# A nanobody against the helical face of a kinesin light chain

A glutamate stood out on the target, a kinesin light chain sequence from Pleosporales: it projected from a helix into a cluster of hydroxyl side chains on the starting nanobody. All structures and outcomes described here were computed from models of the interface, not measured.

Target sequence: MANLASTYRNQGRLKESEELEVQVMETSKRVLTNEHPDTLTSMANLAFTLQSQARHEEALALMERCFQLRELVLGKQHPNTQSSLNTLSDWRAECE

Starting nanobody: EVQLVESGGGLVQAGGSLRLSCVASGIPFSSNILAWYRQPPGNERDWVATISTSTTNYADSVKGRFTVSRDNAKNTLYLQMNSLEPEDTATYYCWDINELIWGQGTLVTVSS

Numbering runs sequentially along each chain and follows no antibody scheme. That glutamate, target E57, and its neighbour E58 faced the binder's CDR1 and CDR2, while CDR3 covered a more hydrophobic surface including target M25, M43, L46 and L62. Each candidate was made from, and compared with, the best design so far.

## The loops around target E57 and E58

The I97Y variant was predicted to bind the target far worse. In CDR3, I97 had rested against target E58, A61 and L62, whereas the tyrosine variant could not be placed reliably. The ring was probably too bulky for that space.

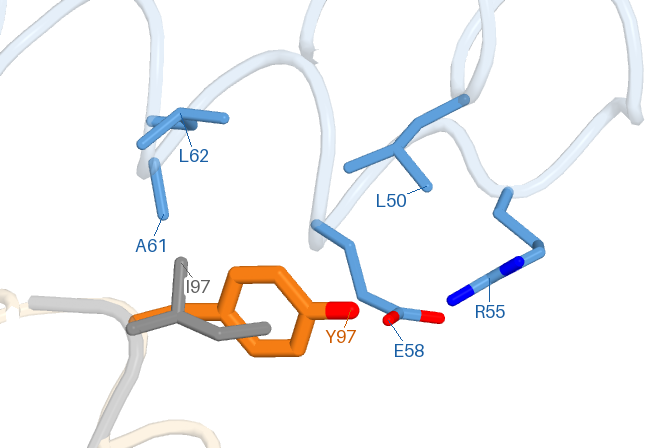
I97Y overlaid on the earlier pose near target E58, A61 and L62, with the old side chain gray, the new one orange and target residues blue. Only one of the repeated predictions is pictured each time, with dashes for its possible hydrogen bonds; the description keeps to bonds found in a majority of the models.

S52D/S54N/I97V left the binder with a much weaker predicted hold. The CDR2 serines had hydrogen-bonded to target E57, and no dependable complex emerged without them. Aspartate may have repelled the glutamate, and valine may have underfilled the space at 97, but the effects were inseparable.

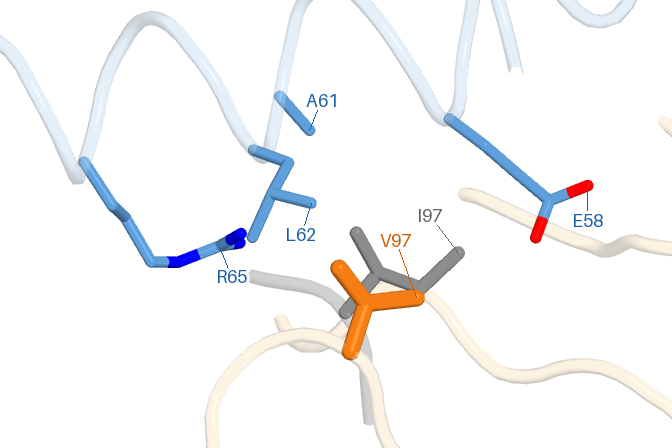
I97V beside target E58, A61, L62 and R65.

Against I33L, the starting design remained by far the better predicted binder. I33 in CDR1 had leaned on target E57 and E58, and its isomer gave no convincing binding arrangement. Side-chain shape therefore seemed to matter beyond hydrophobicity alone.

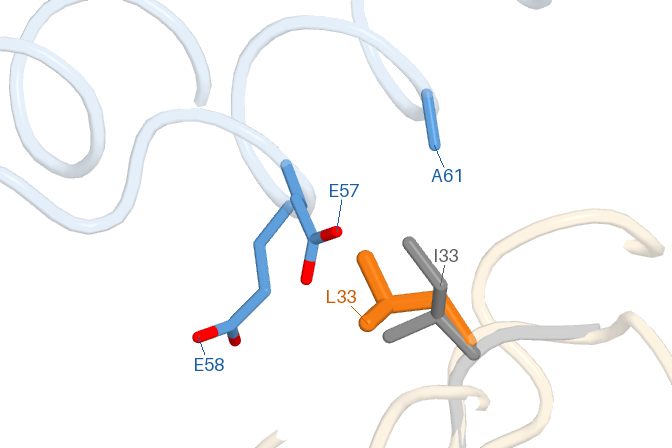
I33L overlaid on the earlier pose near target E57, E58 and A61.

The S52R/N98W/L100E variant bound far worse in the models. S52 had bonded to target E57, N98 had grazed target A61 and R65, and L100 had lain against target M43 and R65, with a backbone hydrogen bond to K29. The new contacts were unresolved, although putting a charge beside methionine was one plausible cost.

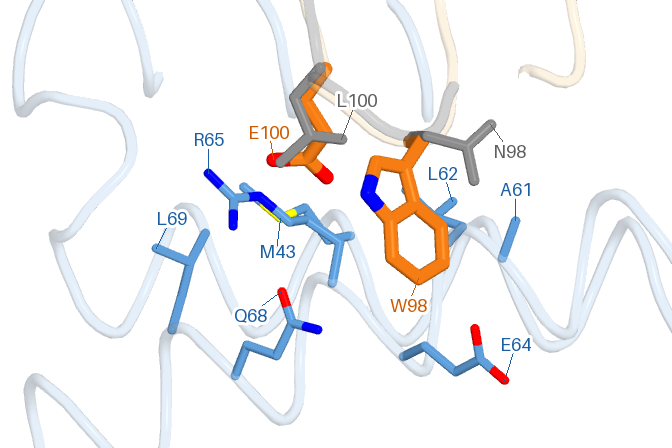
N98W and L100E overlaid on the earlier pose near target M43, A61, R65 and L69.

T56I left predicted binding about as tight as before. Neither residue at this CDR2 position made lasting contact with the target, which probably explained the indifference. The mutation was not kept.

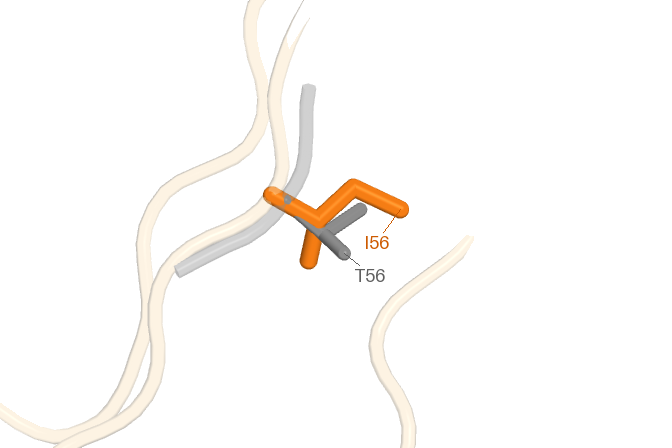
T56I, with no target residue close enough to be drawn.

The starting design was predicted to outperform I33N/S52K/N98W by a wide margin. No trustworthy pose replaced the original contacts with target E57 and E58. Lysine might have complemented these acids, but it came with a polar replacement for I33 and a bulky ring at the lightly engaged position 98.

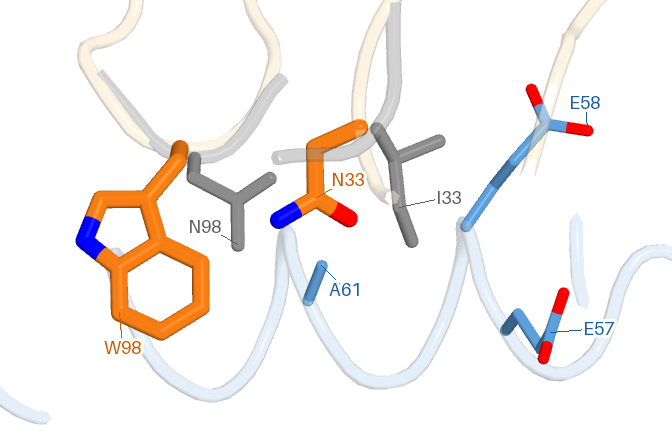
N98W and I33N overlaid on the earlier pose near target E57, E58 and A61.

The I33K variant was expected to bind far worse. Where isoleucine had packed against target E57 and E58, lysine yielded no reliable complex. Despite its acidic neighbours, this position apparently suited a compact nonpolar group, perhaps because glutamates also offer methylene groups for packing.

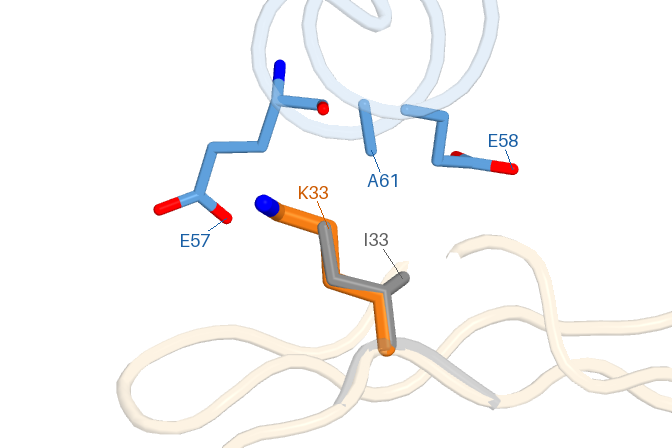
I33K overlaid on the earlier pose near target E57, E58 and A61.

T50F/I97N/L100E greatly loosened the modelled binding. It removed the T50 hydroxyl from a position that had hydrogen-bonded to target E58, and put polar groups where CDR3 had met target L62 and M43. Any of these could have explained the uncertain placement, and the starting design stayed.

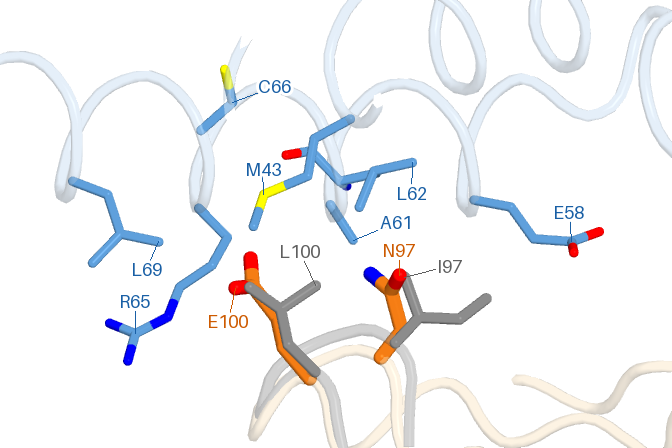
L100E and I97N overlaid on the earlier pose near target M43, E58, L62 and R65.

## The methionine patch and the CDR2 edge

The T55S/N57S/L100W variant was predicted to bind better and became the best design so far. Binder S55 preserved the hydrogen bond to target E57, and S57 brushed target E58. W100 gave up leucine's backbone bond and its contact with target R65, but spread across target M25, K29, N34, T39, M43 and L69. This broad packing was a plausible source of the gain, though the candidate did not isolate it.

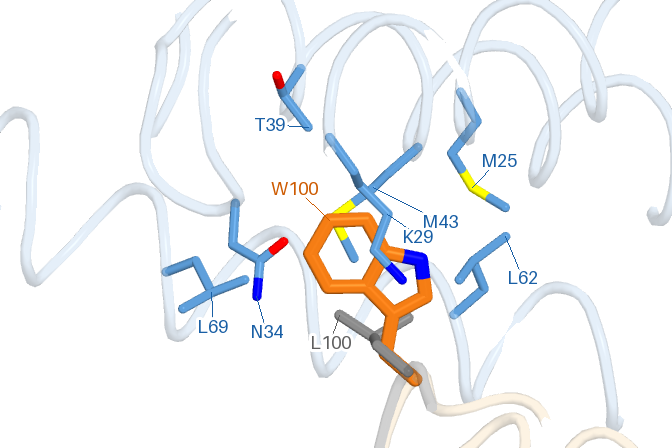
L100W among target M25, K29, N34, T39, M43 and L69.

S54R tightened the predicted binding and was carried forward. Serine's hydrogen bond to target E57 gave way to packing and a salt bridge, suggesting that a long, positive side chain suited this acidic edge.

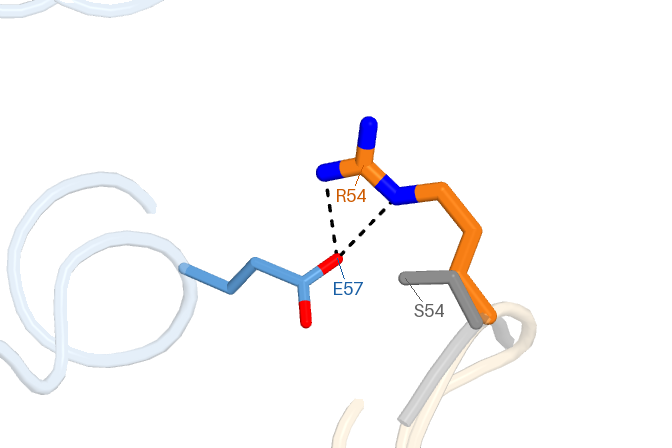
S54R beside target E57.

Against the reversion W100L, the best design so far remained the better modelled binder. Leucine regained the backbone bond to target K29 but packed only against M43 and R65. Binder W95 also lost touch with target L62, and I97 with target A61. This isolated the benefit of tryptophan, which may also have helped seat the rest of CDR3.

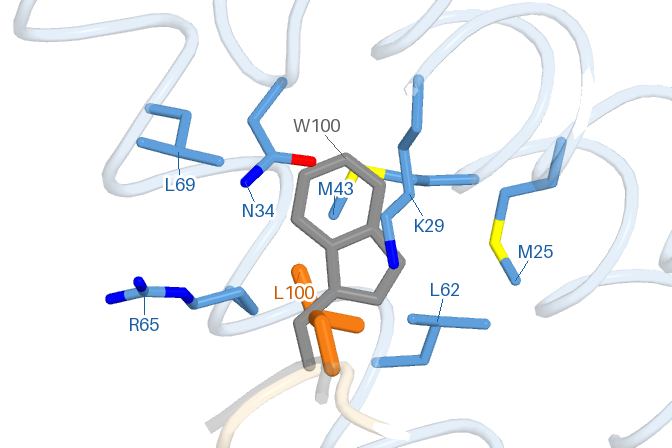
W100L among target M25, K29, N34, M43, R65 and L69.

## The central helix and its flanks

The I33V/S52D/I97L variant bound worse in the predictions and was set aside. V33 added a contact with target A61, but D52 exchanged a hydrogen bond for a like charge beside target E57. L97 still touched target E58 while losing A61 and L62. Repulsion and poorer packing were both likely contributors.

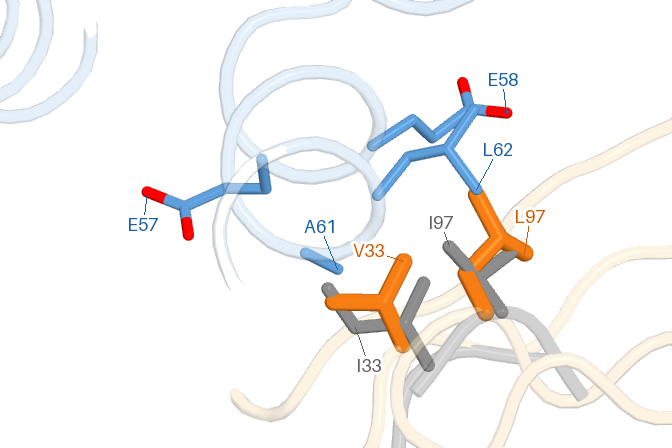
I97L and I33V beside target E57, E58, A61 and L62.

E99Y left the binder with far weaker computed binding. E99 in CDR3 had only skimmed target R65, yet the tyrosine variant found no dependable pose. So slight a contact did not explain the loss, though longer-range attraction or loop shape might have mattered.

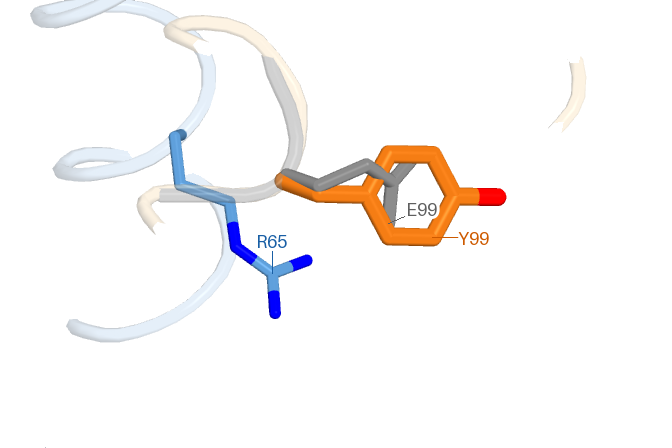
E99Y beside target R65.

The best design so far was predicted to bind far better than W100Y. Tyrosine still met target M25, N34, T39 and M43, but lost L69 and traded packing on K29 for a backbone hydrogen bond. The smaller, more polar ring probably fitted less well, although these modest differences did not explain why it fared worse than leucine.

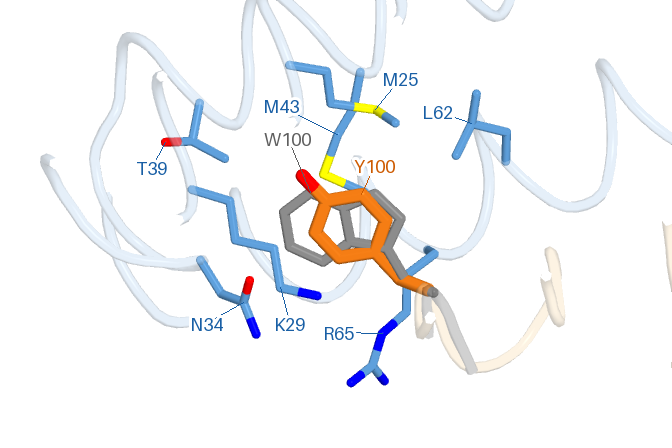
W100Y among target M25, K29, N34, T39 and M43.

The I33V/S52T/T56I variant was computed to bind better and became the best design so far. V33 lay against target E58 and A61 instead of E57 and E58, while T52 kept the hydrogen bond to target E57 and added packing. Framework residue E44 lost its contact with target Q23. I56 remained out of steady contact, and T56I alone had been neutral, so the gain probably came from V33, T52 or both. Unlike leucine, valine preserved isoleucine's branching at the beta carbon.

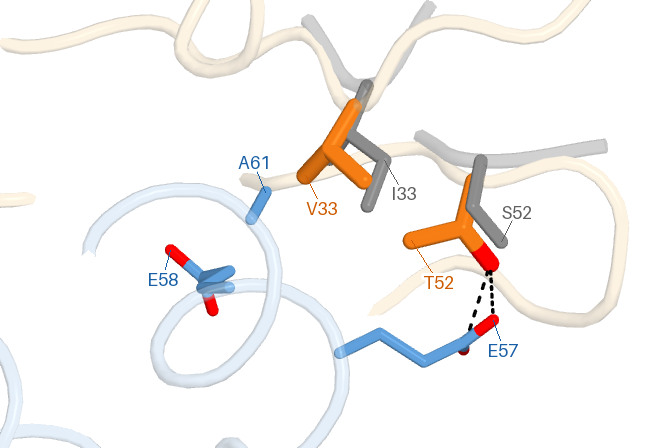
I33V and S52T beside target E57, E58 and A61.

T52N/R54N/I97Q sharply weakened the expected binding. T52 had bonded to target E57, R54 by now only packed against it, and I97 had covered target E58, A61 and L62. With amides at these positions, no credible complex appeared. Polarity at the hydrophobic centre and a disturbed CDR2 were both possible causes.

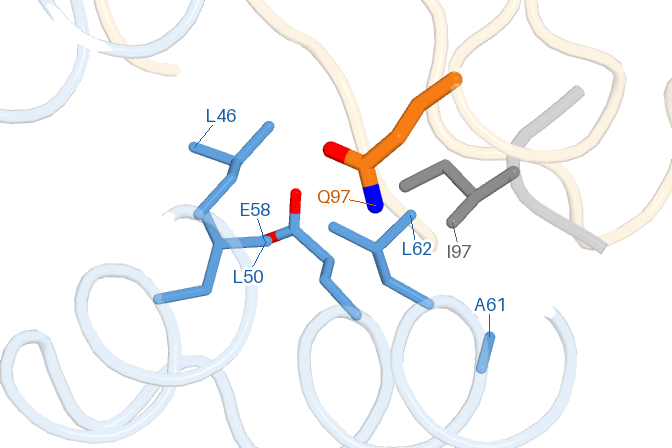
I97Q among target L46, L50, E58, A61 and L62.

Compared with I56T/S57T/W100L, the best design so far was much the stronger predicted binder. Contacts at binder positions 56 and 57 were unchanged. W100, which by then also reached target R65 and made the backbone bond to K29, gave way to a leucine that kept that bond but packed only against M43 and R65. Binder E44 also lost target L20. As in the earlier reversion, the shrunken footprint was the likeliest cause.

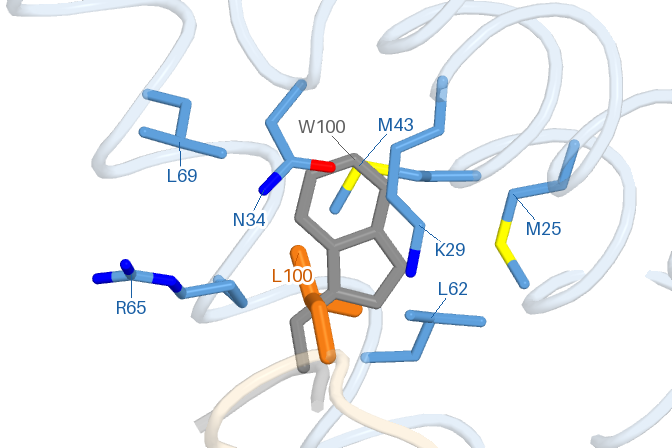
W100L beside target M25, K29, M43, R65 and L69.

The T52A/R54H/S57N variant was predicted to bind far worse and was not kept. A52 touched target E57 without hydrogen-bonding to it, while binder N57 grazed target E58 as serine had. H54 replaced arginine's packing with a backbone bond to target E57, and binder S55 gained one too. These apparently could not make up for the lost hydroxyl and positive charge.

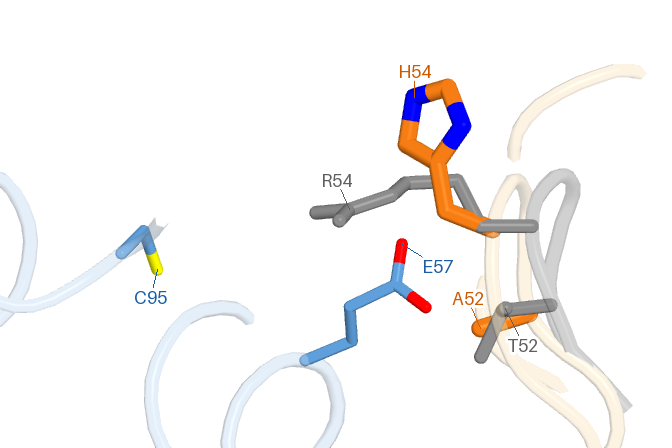
T52A and R54H with target E57 and C95.

## The interface as a whole

The best design overall carried I33V/S52T/S54R/T55S/T56I/N57S/L100W. It was predicted to bind far better than the starting nanobody, with moderate confidence in the modelled interface.

Final sequence: EVQLVESGGGLVQAGGSLRLSCVASGIPFSSNVLAWYRQPPGNERDWVATITTRSISYADSVKGRFTVSRDNAKNTLYLQMNSLEPEDTATYYCWDINEWIWGQGTLVTVSS

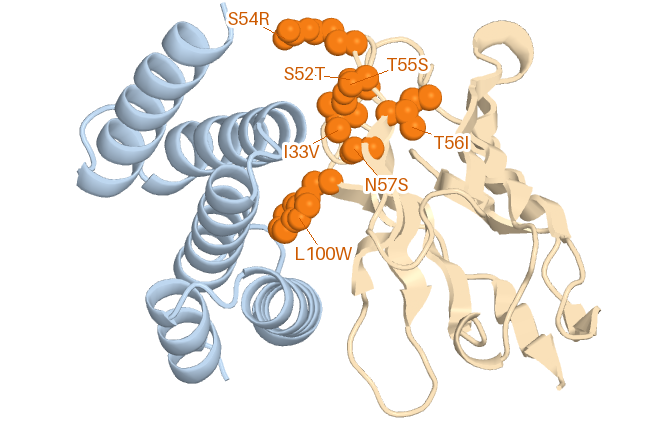
The final complex, with the target pale blue, the binder pale orange and side chains that differ from the start as orange spheres.

The predictions favored a hydrophobic CDR3, with tryptophan at binder position 100 spanning the patch around target M25 and M43, and isoleucine at 97 against target A61 and L62. Position 33 did best with beta-branched valine or isoleucine. Around target E57, they favored small hydroxyl side chains at binder 52 and 55 and arginine at 54, with T50 bonding to target E58. Binder Y37, W47, W95 and W102 also contributed contacts but were never varied.

The models argued against leucine or tyrosine at 100, tyrosine at 97 or 99, and leucine or lysine at 33. Less directly, since the evidence came from combined mutations, they disfavored acids at 52 or 100 and polar residues at 97.